Scientist: A helix glutamate, followed directly by a leucine and a phenylalanine, marks this site on an HTH araC/xylS-type domain-containing protein from Bacteroidota.

The target is: MAKQRFYHLDVPIEKTKLYDIPALEKAKQIIEKDPSEHFFISTLAEKVGLNEFKLKVGFRELFRTSPYQYLVQLRLQQAKSLLEDTDLTINEIADSVGFKSYNGFSTTFKKVYKISPTHYRKMA

The starting nanobody, numbered sequentially along its chain, is: QVQLQESGGGLVQPGGSLRLSCAASGTTVRLSVLGWYRQAPGKERELVASILVSGRALYAESVEGRFTISRDNVKNTLYLQMNSLKPEDTAMYYCRDFLRDSWGQGTQVTVSS

In silico complex, binder last:
């Protein structure tokens, strides 16, 4: 579905091609290898041989999420496991999975899981 | 857990047709990005067709115009219609769910005179 501004220009929008898929898969694998590490979208695109536009559009078309949303998803999944399986403090868990602050972690965790990390641990 | 089961492979003469099926469970094909890979003996596995959530189909140049990827959302099944088959299409064919990184076990397609 084209954006209104592109509709008026009648210019073809470049879309993901089959030959882009291996690079998009590599990008996903890079994120999966170490979710605790931060990445810049430009660096990730360069590593896989795509420009940023192709990376952002293709990643969404292929994986139905953005590279950053995917990273956050993986971090929260790891945090959930640490809350269940360890006695690490909430602050230690936030740091371990790659969040820069306790408040950023707690807010994001609650947004996704609908309860705070502290309440999650108490219920688990 | 995602389970993918391919079927429909077999022996066919050049110029013939086959339709591969991939029955899925633990995932919903309408909400997934799915694809067909093939691997000939001694070669690397290659992606030959993919269907995006939007329904947009993508094809390798070697199969475009001959192969058609589709899905049946009611049966939760992915298909690959293969027409005008050539000996170089001989391979084990696998379906894959890109979101879940899941693979089927494959179905053999052999094209020989």
């Amino acid at each position: 579905m084209a954006k209104q501004r592109f509709y008026h220009l009648d210019v073809p929008i470049e879309k993901t091609k089959l030959y882009d898929i291996p690079a998009l898969e590599k990008a996903k694998q890079i994120i999966e290898k170490d979710p605790s590490e931060h990445f810049f979208i430009s660096t990730l695109a360069e590593k896989v041989g795509l420009n940023e536009f192709k990376l952002k559009v293709g990643f969404r078309e292929l994986f139905r999420t953005s590279p950053y949303q995917y990273l956050v998803q993986l971090r929260l999944q790891q945090a959930k496991s640490l809350l269940e399986d360890t006695d690490l403090t909430i602050n230690e868990i936030a740091d371990s999975v790659g969040f820069k602050s306790y408040n950023g972690f707690s807010t994001t965790f609650k947004k996704v899981y609908k309860i705070s990390p502290t309440h999650y641990r108490k219920m688990a | 857990q995602v389970q993918l089961q391919e079927s429909g492979g077999g022996l066919v003469q050049p110029g013939g047709s086959l339709r591969l099926s991939c029955a899925a469970s633990g995932t919903t094909v309408r909400l997934s990005v799915l694809g067909w890979y093939r691997q000939a003996p001694g070669k690397e596995r290659e992606l030959v067709a993919s269907i995006l959530v939007s329904g947009r189909a993508l094809y390798a140049e070697s199969v475009e115009g001959r192969f058609t990827i589709s899905r049946d959302n009611v049966k939760n099944t992915l298909y690959l219609q293969m027409n005008s088959l050539k000996p170089e299409d001989t391979a084990m064919y696998y379906c894959r769910d890109f979101l879940r990184d899941s693979w089927g076990q494959g179905t053999q397609v052999t094209v020989s005179s």

How much here is measured?

Colleague: Nothing: the structures and the changes in binding are all computed predictions.

Scientist: Does T28D compromise binding relative to the start, our baseline?

Colleague: No, it is predicted to roughly match it. Binder Thr28, in CDR1, makes no lasting contact with the target, which may be why a negative charge there matters little. The mutant has no reliable pose.

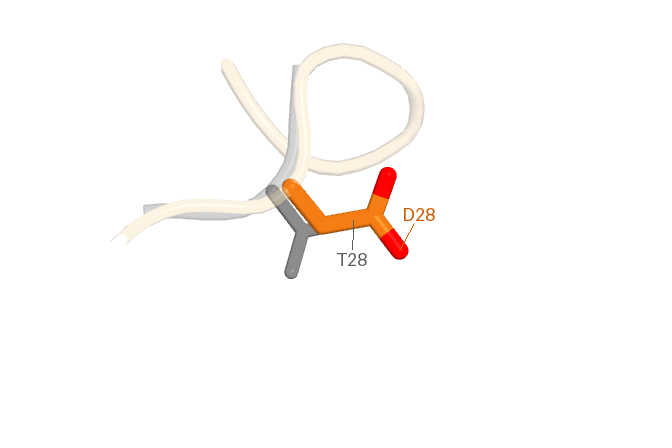
T28D, with the old side chain gray and the new one orange; target residues, otherwise blue, are too distant to be drawn. These views use one predicted model apiece and draw its polar contacts as dashes; the text goes by what most predictions agree on, which may be fewer bonds.

Scientist: Is L31N likely to harm binding?

Colleague: No, it is predicted to be neutral. Binder Leu31, also in CDR1, has no steady contact to lose, and the mutant's placement is too uncertain to say what the polar asparagine does.

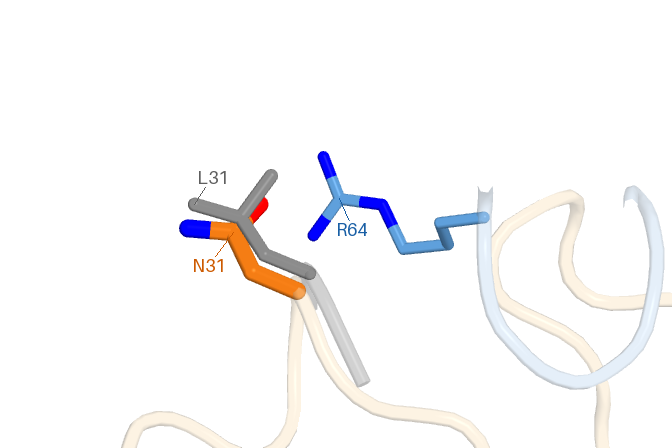
L31N, shown with target Arg64.

Scientist: Would swapping the baseline for R56E improve our hit?

Colleague: No, the prediction is a lateral change. In CDR2, Arg56 rests against target Lys15, hydrogen-bonds to the Thr16 backbone and forms a salt bridge with Glu61. Glutamate reverses the charge and only grazes Lys15, so those contacts apparently add little overall.

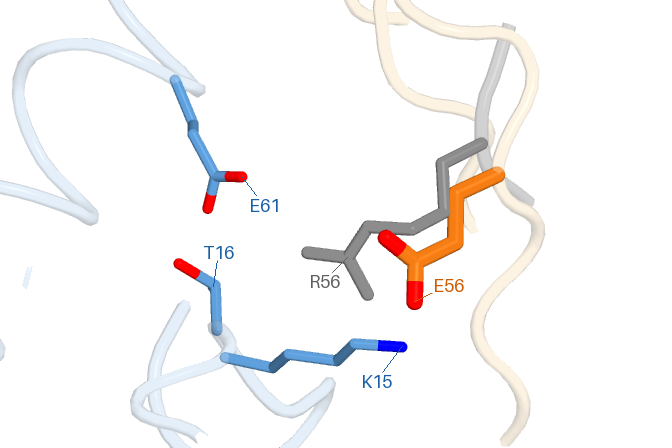
R56E, with target Lys15, Thr16 and Glu61.

Scientist: Is binding worse or better with L58F?

Colleague: Worse, as modelled. Leu58 of CDR2 makes a hydrophobic contact with target Leu18. An aromatic ring may be too bulky there, though no dependable pose shows it.

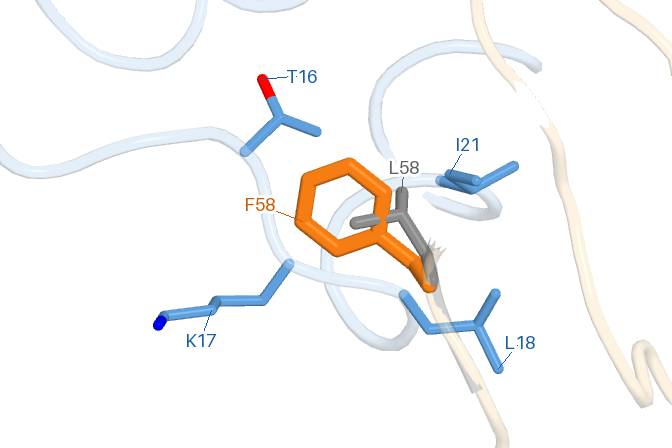
L58F laid onto the earlier design's pose, with target Thr16, Lys17, Leu18 and Ile21.

Scientist: In which direction does L58P push binding?

Colleague: Downward, by prediction. Proline is shorter than leucine and constrains the backbone, so it might give up the contact with target Leu18. The pose is again uncertain.

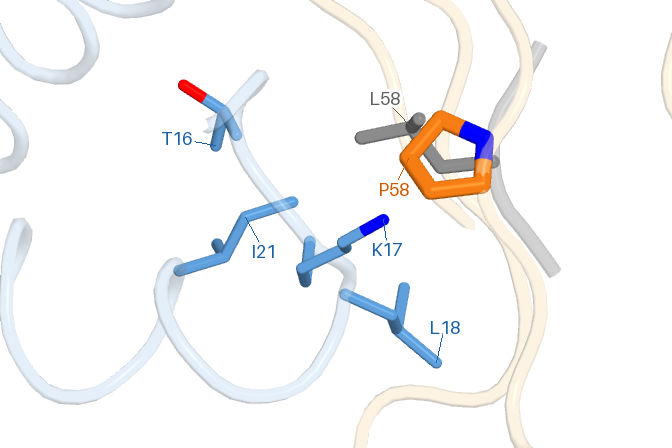
L58P, with target Thr16, Lys17, Leu18 and Ile21.

Scientist: Does L58I compromise binding?

Colleague: Yes, predicted binding falls. Isoleucine has leucine's size but branches closer to the backbone. It has no trustworthy pose either, but the three substitutions together suggest that the surface at target Leu18 prefers leucine's particular shape. The start remains the baseline.

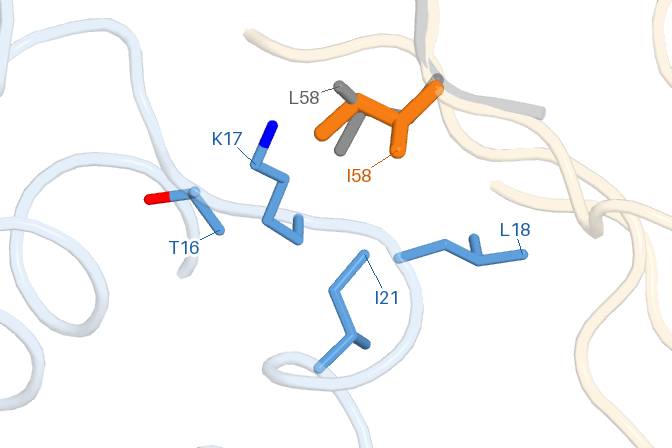
L58I, with target Thr16, Lys17, Leu18 and Ile21.

Scientist: Is S50P likely to be harmful?

Colleague: No, a large benefit is predicted, and it becomes the baseline. Ser50 in CDR2 only brushes target Leu18 and Ile21, whereas proline nestles against both. A compact nonpolar ring plausibly suits this hydrophobic helix face better than a hydroxyl. CDR3 adjusts too: its Leu99 gains a backbone hydrogen bond to target Lys28 and leaves Arg64, while its Phe98 loses contact with target Ile21 and Glu25.

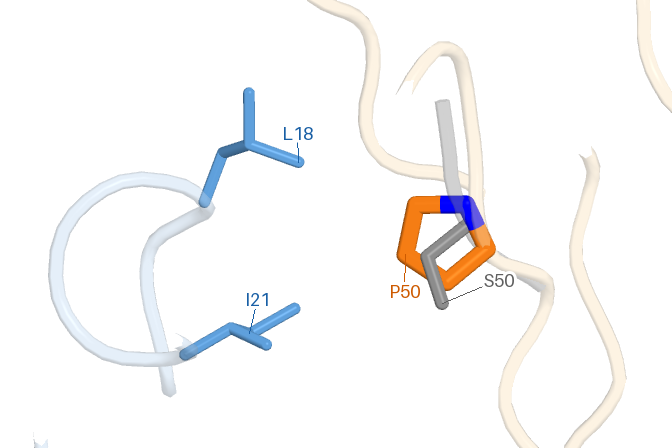
S50P, with target Leu18 and Ile21.

Scientist: Would adding D101R improve our hit?

Colleague: No, it is a major predicted setback. Asp101 in CDR3 has no persistent target contact, and the mutant cannot be placed reliably, so contacts don't explain this. The charge reversal might disturb the loop itself.

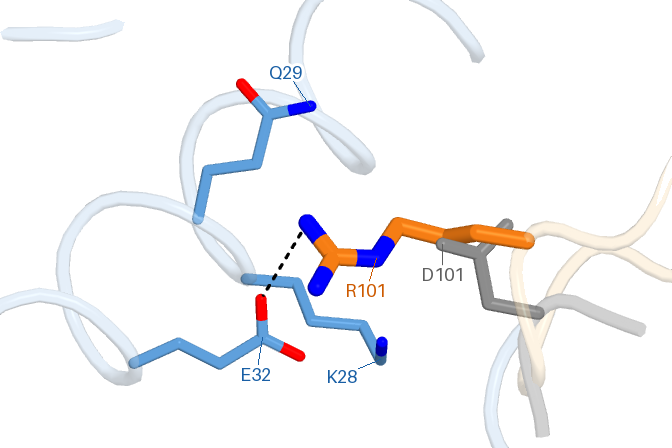
D101R, with target Lys28, Gln29 and Glu32.

Scientist: Is binding worse or better with P50W?

Colleague: Far worse, in the prediction. Binder Pro50 fits against target Leu18 and Ile21, where tryptophan is probably too large, though no clear pose emerges. Being hydrophobic seems insufficient here, and proline stays.

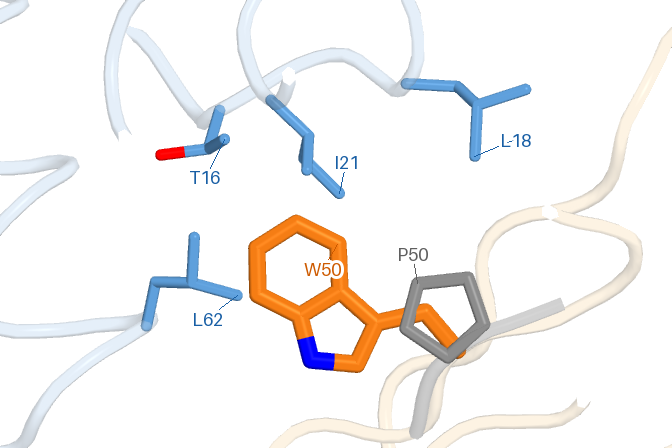
P50W laid onto the earlier design's pose, with target Thr16, Leu18, Ile21 and Leu62.

Scientist: Which way does L52T push binding?

Colleague: Downward, as computed. Both leucine and threonine at this CDR2 position lie against target Glu61, so no lost partner explains it. The smaller, more polar threonine may cover the glutamate's carbon chain less well.

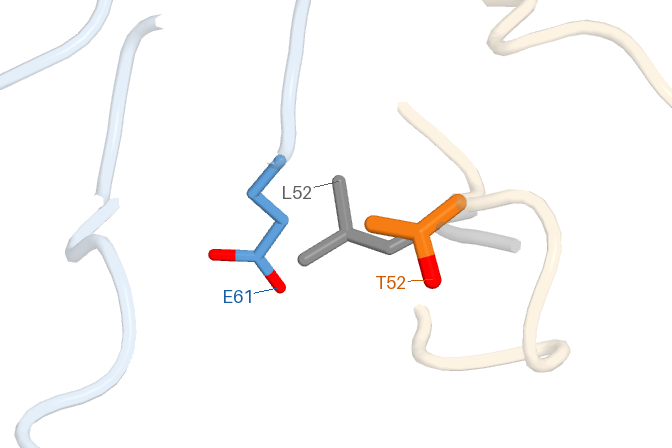
L52T, with target Glu61.

Scientist: Does L31N compromise binding relative to the S50P baseline?

Colleague: No, it is a predicted improvement, and it is kept. Binder Leu31 only skims target Arg64, while Asn31 hydrogen-bonds to it through the binder backbone. In CDR2, Leu52 gains contact with target Thr16, and the Val53 backbone gains hydrogen bonding to target Glu61, including its backbone. Binder Arg56 loses its salt bridge to that glutamate. This edit was neutral earlier, so its value seems to depend on Pro50, perhaps because proline settles the pose.

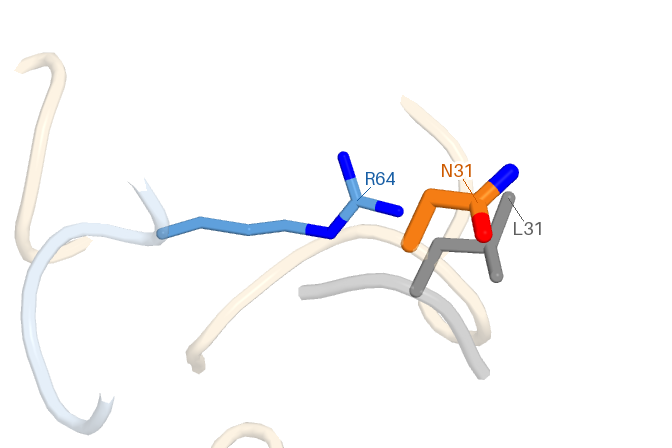
L31N, shown with target Arg64.

Scientist: Would swapping this baseline for the V53Q mutant improve our hit?

Colleague: No, it is computed to be a sideways move. Like valine, glutamine lies against target Glu61 and Arg64 and keeps the backbone-to-backbone bond with Glu61, which needs no particular side chain. Its other hydrogen bond to Glu61 goes, while binder Val33 gains contact with target Arg64. Valine stays.

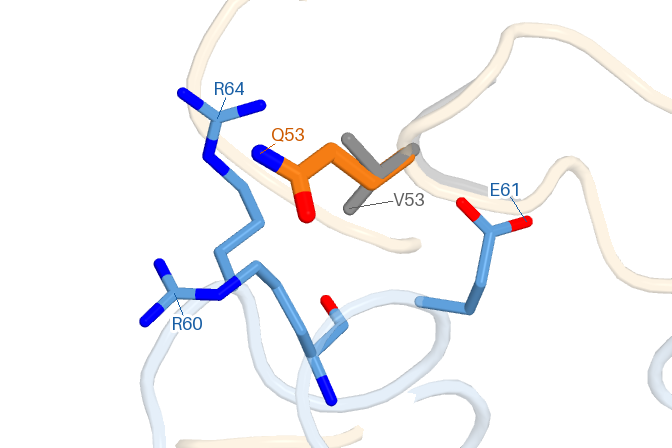
V53Q, with target Arg60, Glu61 and Arg64.

Scientist: Is binding worse or better with V33A?

Colleague: Better, by prediction, so it joins the baseline. Alanine preserves this CDR1 position's contact with target Leu62, and binder Pro50 regains a contact with target Ile21 that had slipped. Trimming the side chain may let the hydrophobic surfaces sit closer.

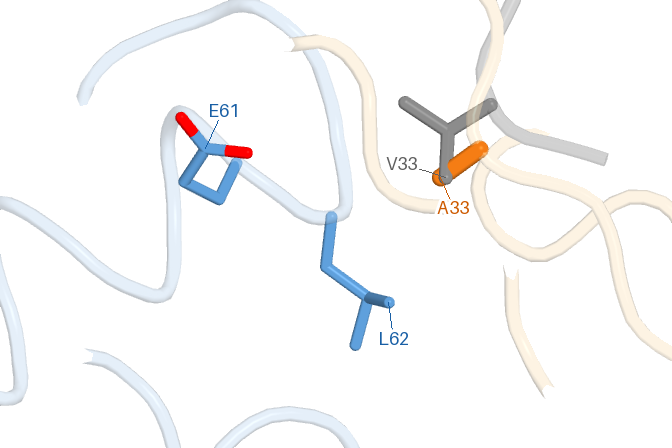
V33A, with target Glu61 and Leu62.

Scientist: In which direction does V53Y push binding?

Colleague: Downward, as modelled. Tyrosine keeps valine's contacts with target Glu61 and Arg64 and adds a hydrogen bond to Arg64, while binder Arg56 recovers its salt bridge. But binder Ser54 loses its hydrogen bonds to target Glu61, and binder Phe98 leaves target Phe63. Since flexible glutamine was tolerated, the rigid ring may be displacing its neighbours.

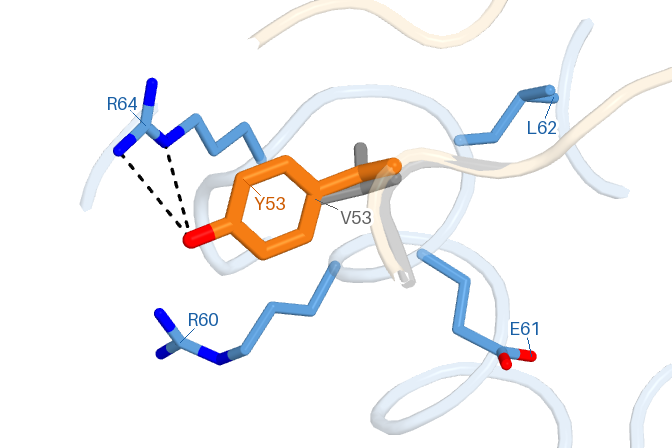
V53Y, with target Arg60, Glu61, Leu62 and Arg64.

Scientist: Does F98L compromise binding?

Colleague: Yes, severely, according to the prediction. Phe98 in CDR3 spans target Glu25, Leu62 and Phe63, whereas leucine reaches only Leu62. Binder Leu52 also loses target Thr16, and binder Ser54 its bonds to target Glu61, although binder Arg56's salt bridge returns. The broad ring probably braces the binder across both helices.

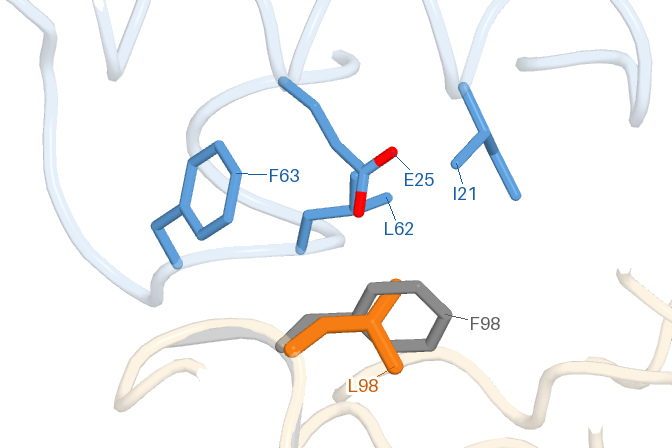
F98L, with target Ile21, Glu25, Leu62 and Phe63.

Scientist: Is R56H likely to harm binding?

Colleague: No, it is expected to be neutral. Binder Arg56 touches target Lys15 and bonds to the Thr16 backbone, and the shorter histidine sustains neither contact. Such polar contacts may gain little over contact with water.

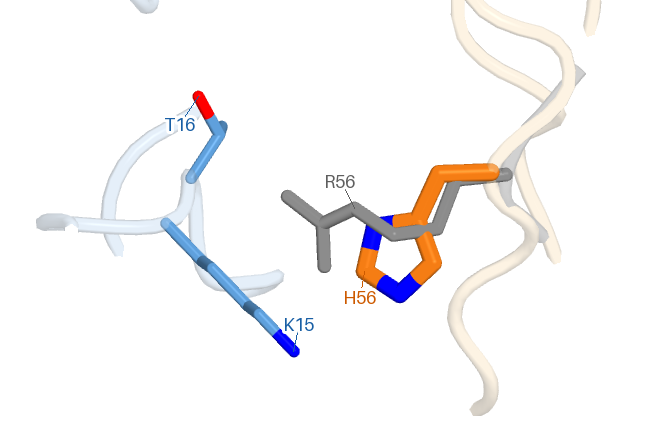
R56H, with target Lys15 and Thr16.

Scientist: Would switching to R56I improve our hit?

Colleague: No, predicted binding is about the same. Nonpolar isoleucine also lets go of target Lys15 and Thr16. Arginine stays, but with three unlike replacements tolerated, it looks dispensable.

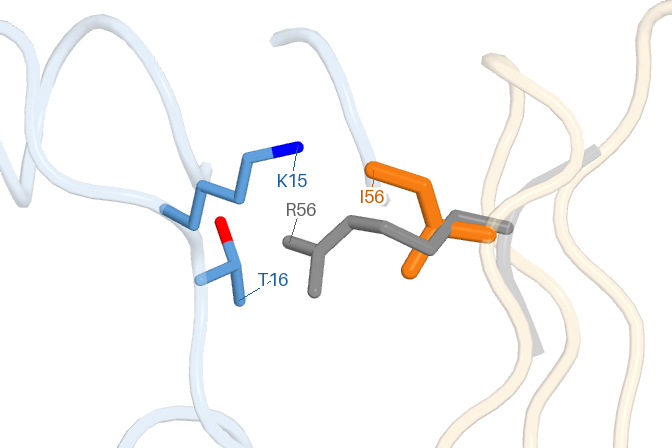
R56I, with target Lys15 and Thr16.

Scientist: Is binding worse or better with N31D?

Colleague: Neither; the prediction is essentially unchanged. Aspartate retains the backbone hydrogen bond to target Arg64 and adds packing and a salt bridge with it. The cost of stripping water from the charges may cancel the gain. Asparagine stays.

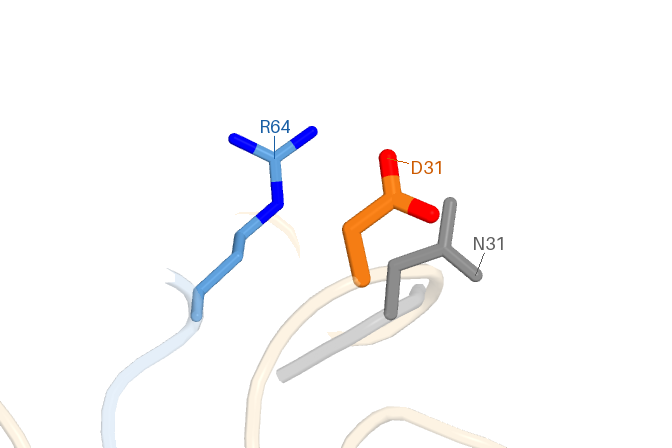
N31D, with target Arg64.

Scientist: Which design is best overall?

Colleague: L31N+V33A+S50P, which has a confidently modelled interface and is predicted to bind far better than the start.

Its sequence is: QVQLQESGGGLVQPGGSLRLSCAASGTTVRNSALGWYRQAPGKERELVAPILVSGRALYAESVEGRFTISRDNVKNTLYLQMNSLKPEDTAMYYCRDFLRDSWGQGTQVTVSS

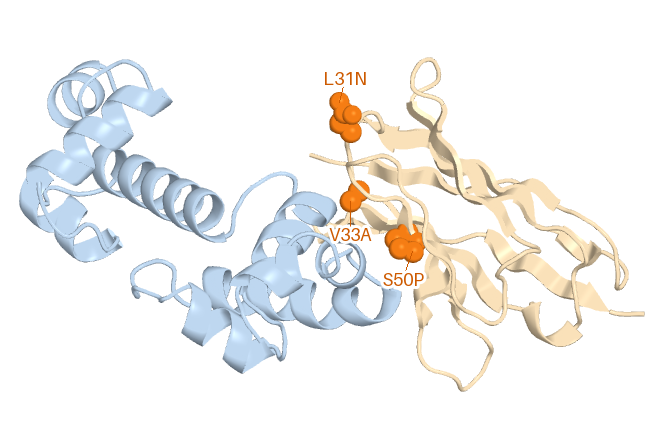
The whole final complex, with the target pale blue, the binder pale orange and side chains that differ from the start as orange spheres.

Scientist: What does this target want from a binder?

Colleague: The predictions favor a close nonpolar fit over its helices. On the binder, that means compact Pro50 against target Leu18 and Ile21, leucine at 58 beside it, small Ala33 against target Leu62, and aromatic Phe98 reaching target Glu25, Leu62 and Phe63. Around target Glu61 they favor binder Leu52, valine or glutamine at 53, and hydrogen bonds from CDR2. Asparagine or aspartate at binder position 31 suits target Arg64.

Binder Leu47 also covers target Leu18 and Ile21, binder Arg96 pairs with target Glu25, and binder Leu99 meets target Lys28 and Phe63, though no edit tests them.

The predictions disfavor large rings at binder positions 50, 53 and 58, the smaller replacements tried at 52 and 98, and arginine in place of Asp101. Position 56 is permissive, and a salt bridge there or at 31 brings no clear predicted gain, so fit the shape before adding charge pairs.